# Substitutions in a nanobody against a Fundidesulfovibrio cytidylyltransferase domain protein

The starting design is a 117-residue nanobody that lays its framework and CDR loops against the helices and loops of a cytidylyltransferase domain-containing protein from Fundidesulfovibrio. Every structure and outcome here comes from prediction rather than measurement.

Target sequence: MRSGLLAIVPARGGSKGLPRKNLLDLGGKPLLAHSIAAALATPGIERVVVSTEDEDIARAARQWGAEVPFMRPAELARDESLLGEAVEHALEALAGQGYRPRAYCLLPPSHPFRHLEMMEELAASALEGFATVGTVRRMAPRTYFEPDGARYAPPELEQGPYFRPYGLFAAASLVPASRHFTREISDPAGLVDIDHAEDLLRARRILAANLFDARTGYLGCCW

Starting nanobody: QVQLQESGGGLVQPGGSLRLSCAASGSISDVNVVGWYRQAPGKQREPVAISINSDYIYYAEPVKGRFTISRDNAQNKVYLQMNSLKPEDTAVYYCWLFDRKSLSQSWGQGTQVTVSS

A model of the two together, with the target as the first chain:
């Protein structure tokens, strides 16, 4: 049993909202490389592995220092495929190569802004013996509609604050554990989730304005 | 931005050894990932050895057991010890490092290694 954290970067070739998004440029590197870089920079992460079925993505991953020790089967890279299936496949493939990490973390490329101080906290928590480590975001108040389009807001949902899981960082222990750690993500850079072209443009503006610091995160004030 | 300069390449017979050296223009004590890549004629640049923190070292399958990556933070150098060299190891070898502060990679200019009788 290894003592370090495995980082899995799930990067399939298909994307309906933004074709080939994992290879699109953001600040002089492909989108997936931002997640690779954050993982490589983080103490406690001992391996950075990209799970992909796409050879161009695998090649880009290797150019940025990640391993691609297996290819993801095409049936696990469909639009309806679950990330948990990709993780199970990765862990089984690595076990077949004699590698069994203590824990893993999942770093989807759609979240390009992961600053080092946050990553150190999350990775240390994943190695401390928590069963899971995750990120959450605050839910905005919702406006609900009747079937005819009229506004409706049920009273129970107007009370706050509420949080939902946020996929910036998710980790699980591969040894028995029972505690759970969560961190709220509330800064504009951490809340970037690239699904469409406007999300990529927002990410590019953050970088062009020098509003993201690699160690400390978002530098904008008065939020 | 850290600048890298490789040295130690040259012509060697099969079965021989070479030690590549990479000098960095600034301190590398804060650098947690160092590596070596190679590019043979007509092929893409490929990773040879990558050291993350020293706890885990990746070696490409064709070089496992023959090559060893190391670093000397006091001298700001990264090394690749290449033993039992084969003609298939002929390539330009590039020093590579990853800078935690800038979250970006740096490349050297390359040094030629030729394994031939």
């Amino acid at each position: 049993m290894r003592s370090g954290l495995l980082a899995i970067v799930p990067a399939r070739g298909g994307s309906k909202g933004l074709p080939r998004k994992n290879l699109l440029d953001l600040g002089g590197k492909p989108l997936l490389a931002h997640s690779i870089a954050a993982a490589l920079a983080t103490p406690g992460i001992e391996r950075v592995v990209v799970s992909t079925e796409d050879e161009d993505i695998a090649r880009a991953a290797r150019q940025w220092g990640a391993e691609v020790p297996f290819m993801r089967p095409a049936e696990l890279a469909r639009d309806e495929s679950l990330l948990g299936e990709a993780v199970e496949h990765a862990l089984e493939a690595l076990a077949g190569q004699g590698y069994r990490p203590r824990a893993y973390c999942l770093l989807p490329p759609s979240h390009p802004f992961r600053h080092l101080e946050m990553m150190e906290e999350l990775a240390a928590s994943a190695l401390e013996g928590f069963a899971t480590v995750g990120t959450v975001r605050r839910m905005a108040p919702r406006t609900y509609f009747e079937p005819d389009g009229a506004r409706y807001a049920p009273p129970e949902l107007e009370q706050g604050p509420y949080f939902r899981p946020y996929g910036l960082f998710a980790a699980a222990s591969l040894v028995p554990a029972s505690r759970h750690f969560t961190r709220e993500i509330s800064d504009p850079a951490g809340l970037v989730d690239i699904d469409h072209a406007e999300d990529l443009l927002r990410a590019r503006r953050i970088l062009a304005a020098n509003l993201f610091d690699a160690r400390t995160g978002y530098l904008g004030c008065c939020w | 931005q850290v600048q890298l300069q490789e040295s130690g390449g040259g012509l060697v017979q099969p079965g021989g050894s070479l030690r590549l050296s990479c000098a960095a223009s600034g301190s590398i004590s804060d650098v947690n990932v160092v590596g070596w890549y190679r590019q043979a004629p007509g092929k893409q640049r490929e990773p040879v050895a990558i050291s993350i923190n020293s706890d885990y070292i990746y070696y490409a399958e064709p070089v496992k057991g023959r090559f060893t990556i190391s670093r000397d933070n006091a001298q700001n150098k990264v090394y690749l010890q290449m033993n039992s060299l084969k003609p298939e190891d002929t390539a330009v070898y590039y020093c590579w490092l990853f800078d935690r502060k800038s979250l970006s990679q740096s490349w050297g200019q390359g040094t030629q290694v030729t394994v031939s009788s």

Residues are numbered sequentially along each chain, without an antibody scheme. In CDR3, F98 rests on the target's helical A37, L40 and A41, with R100, L103 and Q105 making further contacts. In CDR2, I52 meets target L40, while D55, Y56 and Y58 reach target R2, E46, R47 and E67. The framework residues Y37, Q44, R45 and P47 lie along the target from R59 to G65.

Each step modifies the best design so far, called the template, and is judged against it. All substitutions are in the nanobody.

## Step 1: L103->T + S104->Y

In CDR3, L103 touches target A37 and A214 and hydrogen-bonds through its backbone to K29, which S104 only grazes. The predicted effect is strongly negative, and no reliable pose emerges. Threonine may cover the alanines poorly, or tyrosine may crowd the edge of the site.

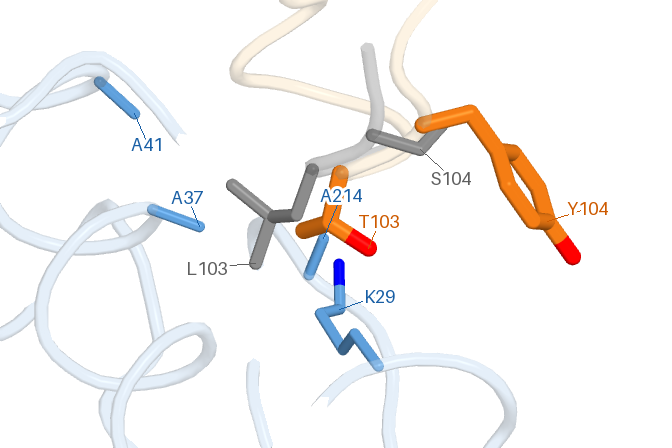
L103->T + S104->Y overlaid on the template's pose near target K29, A37 and A214, with old side chains gray, new ones orange and target residues blue. Each close-up shows one of several predicted models, with close polar atoms joined by dashes; some don't hold up in repeat predictions, and the text doesn't count them.

## Step 2: Y56->Q + R100->I

Y56 in CDR2 lies against target E46 and R47, hydrogen-bonding to the latter. R100 in CDR3 bonds to the backbone of target A41 and forms a salt bridge with E120, though it also sits near the positive R215. Predicted affinity falls sharply. The nanobody cannot be placed with confidence, perhaps because it loses an aromatic ring and a hydrogen-bond donor in separate loops.

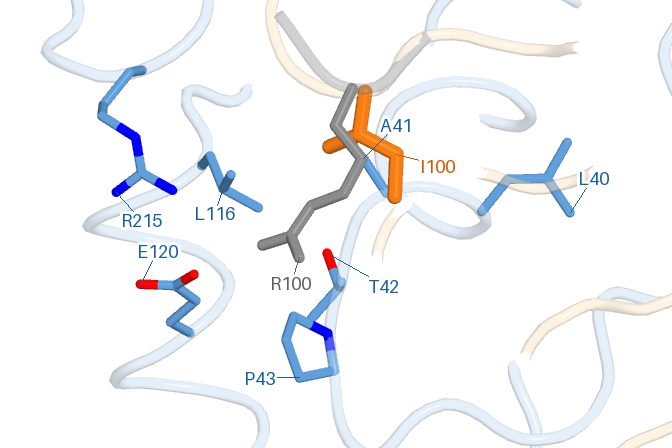
R100->I overlaid on the template's pose near target A41, E120 and R215.

## Step 3: V31->N

V31 lies in CDR1 and has no persistent contact with the target. The modelled interface improves greatly, and this variant becomes the template.

N31 makes no steady contact either. Elsewhere, nanobody R100 gains a hydrogen bond to the backbone of target L40 and loses its salt bridge, while V33 parts from target L40 and Y56 from target E46. These changes do not readily explain the gain, which may reflect an indirect effect on loop shape.

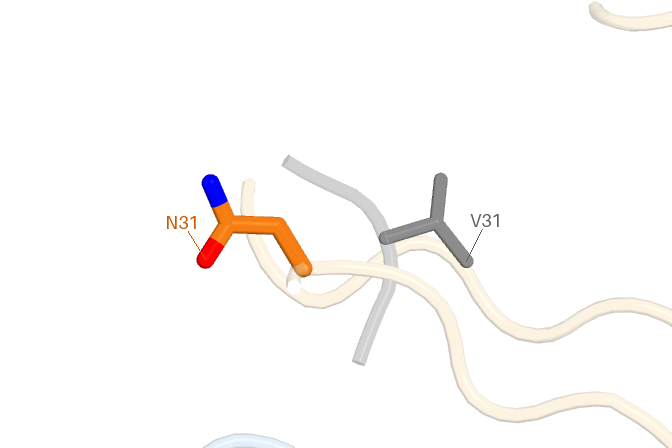
V31->N, with no target residue close enough to be drawn.

## Step 4: F98->L

The ring of F98 covers target A37, L40 and A41. With leucine there, the nanobody is predicted to bind far more weakly. It has no dependable pose. Leucine is also hydrophobic, so the patch probably needs the particular shape of phenylalanine as well as its nonpolar character.

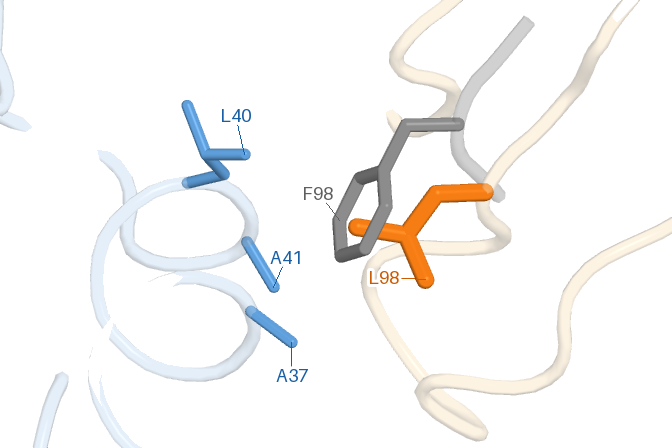
F98->L beside target A37, L40 and A41.

## Step 5: F98->I + Q105->N

F98 occupies the same patch, while Q105, later in CDR3, rests on target W64 and hydrogen-bonds to the backbone of Q63. The pair is predicted to destabilize the complex severely, leaving its geometry uncertain. Both new side chains are shorter and may fail to reach their partners.

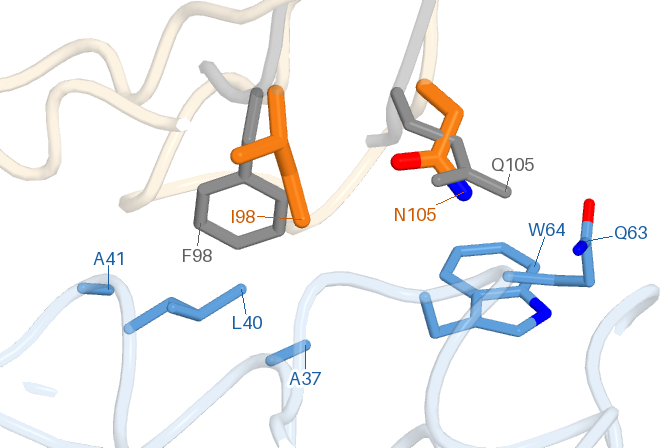
F98->I + Q105->N overlaid on the template's pose near target A37, L40, A41, Q63 and W64.

## Step 6: Y56->D + K101->R

In this template, Y56 contacts target R2, R47 and Y99, with a hydrogen bond to R47, and K101 in CDR3 brushes target A214. The modelled interface deteriorates greatly.

Neither new residue holds a contact. The pose shifts, and framework Q44 and R45 lose their hydrogen bonds to target R59 and Q63. A negative charge near the target's arginines apparently does not make up for the missing ring, although K101->R may contribute.

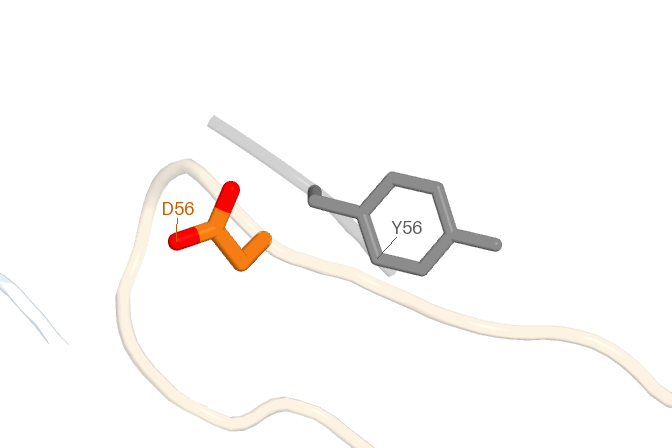
Y56->D, with the template overlaid on the variant's pose and no target residue close enough to be drawn.

## Step 7: I57->T + S104->E

Neither I57 in CDR2 nor S104 in CDR3 steadily touches the target in the template. Predicted affinity rises, and both substitutions are carried forward.

T57 still has no lasting contact, while E104 just reaches target K29. Attraction between glutamate and lysine is a plausible reason, but the contact is marginal and neither substitution is tested alone.

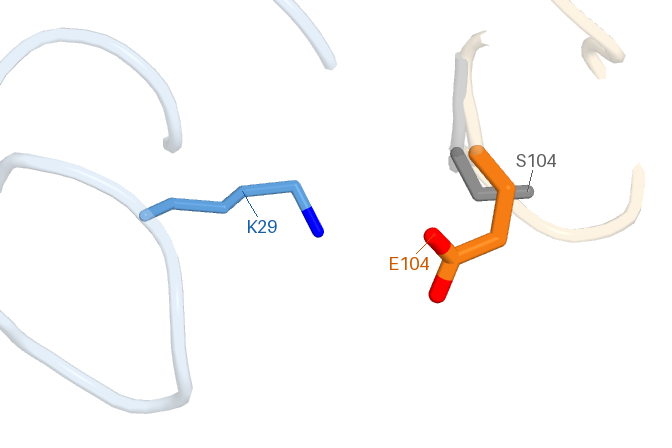
S104->E beside target K29.

## Step 8: R100->N

R100 now lies against target A41 and hydrogen-bonds to the backbone of L40. This substitution has a large negative predicted effect, with no convincing placement of the nanobody. Asparagine can donate hydrogen bonds but, like the isoleucine of step 2, is much shorter than arginine. Reach may therefore be what matters, especially as the template already lacks the salt bridge.

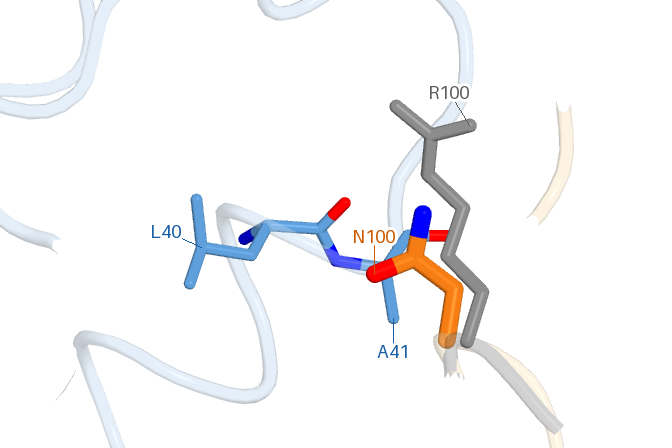
R100->N overlaid on the template's pose near target L40 and A41.

## Step 9: K101->R + Q105->I

K101 has no stable partner, whereas Q105 contacts target W64 and bonds to the backbone of Q63. The variant is predicted to bind more weakly.

I105 still touches target W64, but its side chain cannot form the hydrogen bond. R101 presses against target R215, bringing two positive charges together. Either change could account for the loss.

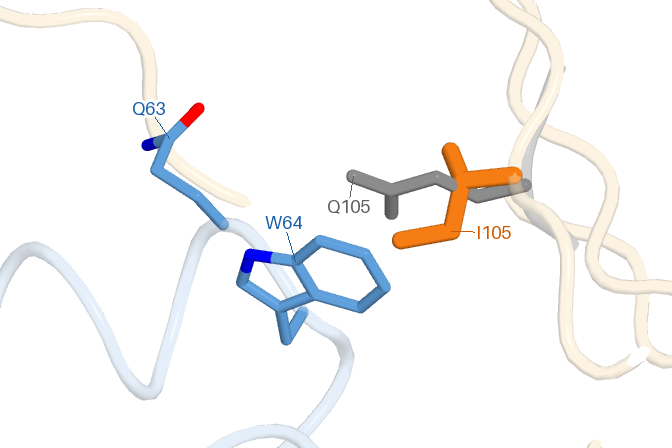
Q105->I beside target Q63 and W64.

## Step 10: Y56->R

Y56 sits against target E46 and R47 and hydrogen-bonds to R47. Predicted affinity falls steeply.

R56 keeps only the contact with target E46, and nanobody I52 loses touch with target L40. Tyrosine can lie beside both an acidic and a basic residue, whereas arginine is probably repelled by the basic one. This single substitution shows that position 56 matters to the prediction in itself.

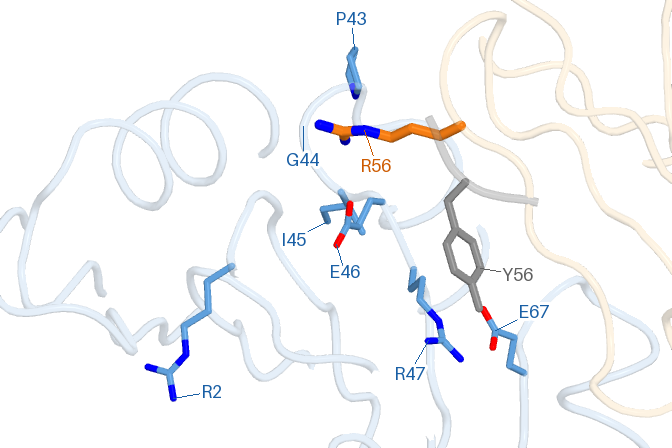
Y56->R among target R2, E46, R47 and E67.

## Step 11: I50->Y + Y56->Q

In CDR2, I50 fits against target G65, and Y56 against E46 and R47. Together the substitutions are predicted to destabilize the complex greatly, and no clear pose remains. Glycine lets the nanobody approach the target's backbone closely, so a tyrosine at 50 may lack room. Glutamine at 56 also gives up the ring, as in step 2.

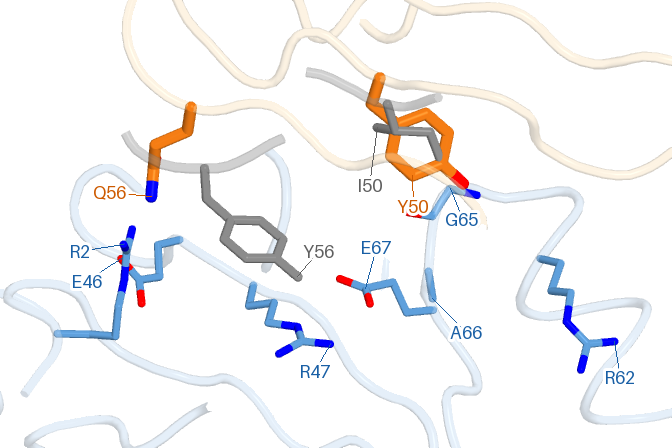
I50->Y + Y56->Q overlaid on the template's pose near target E46, R47 and G65.

## Step 12: Y56->R + F98->W

Y56 engages target E46 and R47, and F98 covers target A37, L40 and A41. Much weaker binding is predicted, without a trustworthy arrangement of the chains. Because Y56->R is highly unfavorable alone, this step says little about tryptophan at 98.

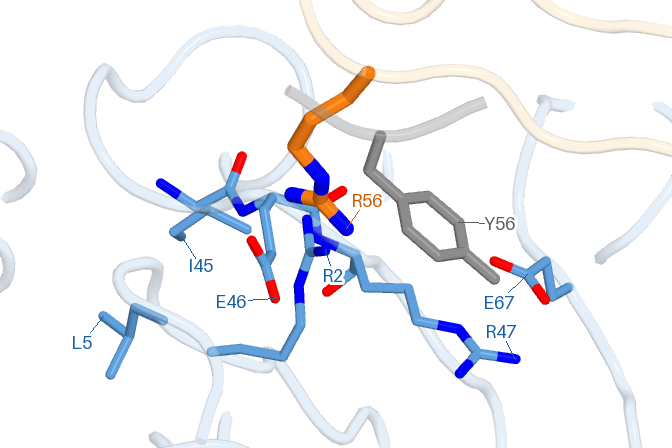
Y56->R overlaid on the template's pose near target E46, R47 and E67.

## Step 13: Y56->W + F98->H

Here other aromatic rings replace Y56, on target E46 and R47, and F98, on the patch around target L40. The predicted effect is negative and large.

The nanobody adopts a different pose. W56 lies against target K29, A33, H34, A37 and W64, while H98 touches target E46 and bonds to its backbone. These contacts replace the original ones, which suggests that aromatic character at both positions is not enough to preserve the fit.

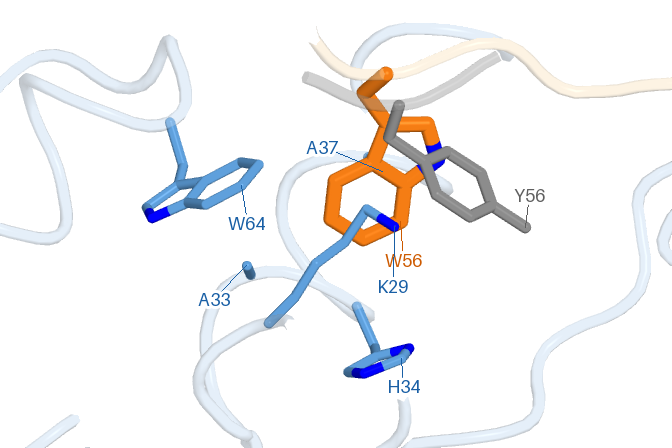
Y56->W near target K29, H34 and W64, with the template overlaid on the variant's pose.

## Step 14: Y56->V + F98->D

Small side chains replace the rings that meet target E46 and R47 and target A37, L40 and A41. The modelled interface deteriorates badly, and the pose is unresolved. Valine cannot supply tyrosine's side-chain hydrogen bond, and burying aspartate against nonpolar residues is likely to be costly.

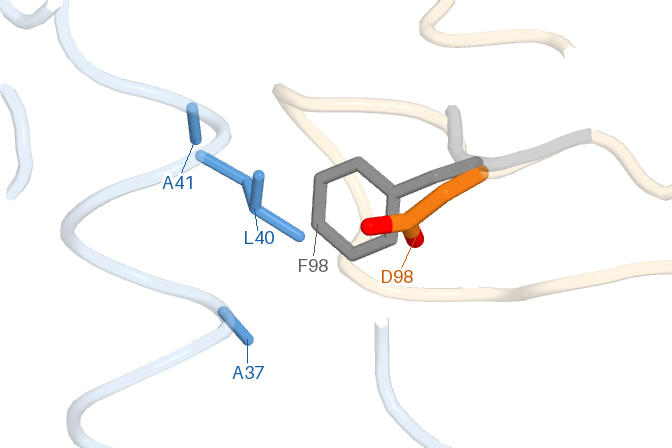
F98->D overlaid on the template's pose near target A37, L40 and A41.

## Step 15: D55->S + F98->Y

D55 in CDR2 hydrogen-bonds through its backbone to target R2, and F98 rests on the patch around target L40. There is a large fall in predicted affinity, with no well-defined pose. The added hydroxyl at 98 may find no partner on that patch. Serine could in principle keep the backbone bond, but it removes a negative charge near the target's arginine.

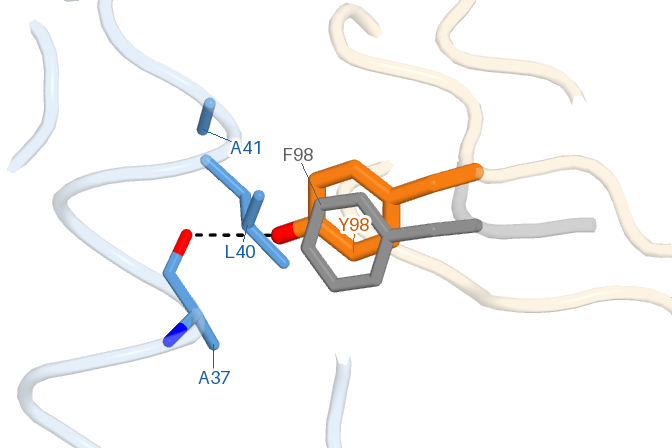
F98->Y beside target A37, L40 and A41.

## Step 16: I50->L + D55->W

I50 touches target G65, and the backbone of D55 bonds to target R2. This nanobody is predicted to bind much more weakly.

L50 still meets target G65, but W55 has no consistent contact, and nanobody I52 separates from target L40. The bulky tryptophan may distort CDR2, though the altered branching at 50 could also play a part.

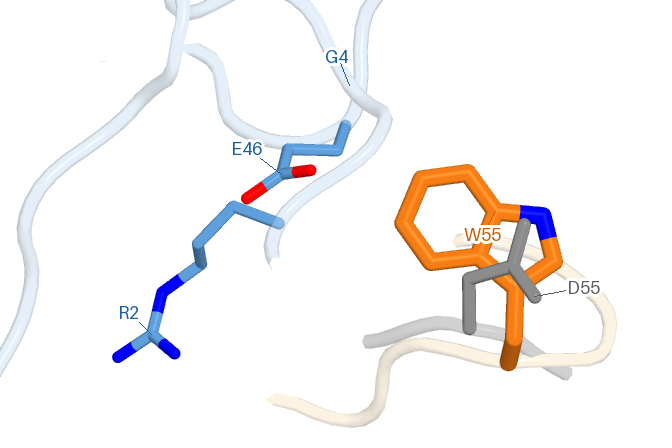
D55->W near target R2, G4 and E46.

## Step 17: I52->V + F98->L

I52 and F98 both contact target L40, with F98 also covering A37 and A41. Shortening both is predicted to destabilize the complex strongly.

The pose shifts, leaving V52 on target P43 and L98 on L40 and A41 but off A37. Framework Y37 and P47 lose contacts with target R62, and Q44 with target R59. Smaller side chains may let the nanobody slip, although step 4 shows that F98->L alone can produce a large predicted loss.

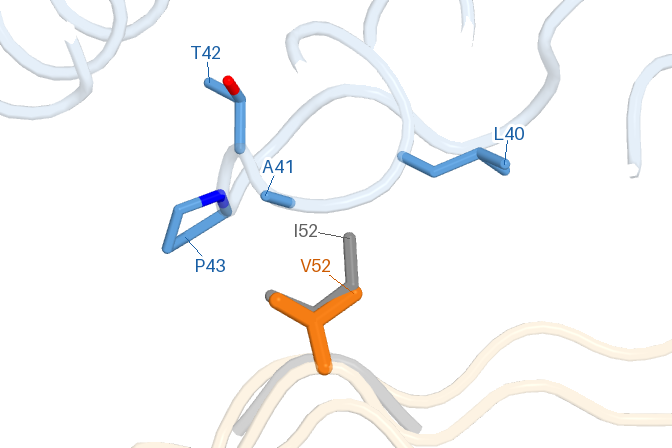
I52->V near target L40 and P43, with the template overlaid on the variant's pose.

## The design with V31->N + I57->T + S104->E

The best design overall is the template from step 7. Its interface is modelled with confidence, and it is predicted to bind far more tightly than the starting nanobody.

Final sequence: QVQLQESGGGLVQPGGSLRLSCAASGSISDNNVVGWYRQAPGKQREPVAISINSDYTYYAEPVKGRFTISRDNAQNKVYLQMNSLKPEDTAVYYCWLFDRKSLEQSWGQGTQVTVSS

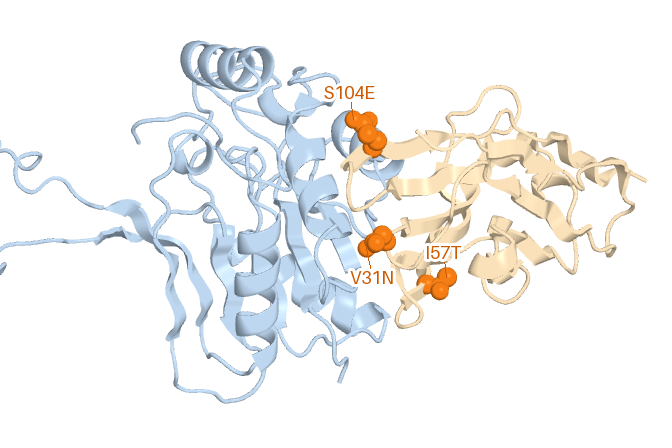
The final complex, with the target pale blue, the nanobody pale orange and the side chains from V31->N + I57->T + S104->E as orange spheres.

## What this target wants from a binder

The predictions favor phenylalanine at nanobody position 98 for target A37, L40 and A41, tyrosine at 56 for target E46 and R47, and a long hydrogen-bond donor, arginine, at 100 for the backbone of target L40. A single substitution supports each of these preferences.

With less certainty, paired substitutions favor keeping the nonpolar I50 and I52 against target G65 and L40, D55 beside target R2, and the polar Q105 against target Q63 and W64. Framework Y37, Q44, R45 and P47, together with Y58 and W96, also contact the target but are never varied.

The predicted gains come from positions with little or no direct contact: asparagine at 31, and threonine at 57 together with glutamate at 104. The predictions thus favor polar changes at these margins around a preserved core. They disfavor shrinking 98 or 100 and replacing the tyrosine at 56, and, more tentatively, adding bulk at 50 or 55 or positive charge against target R215.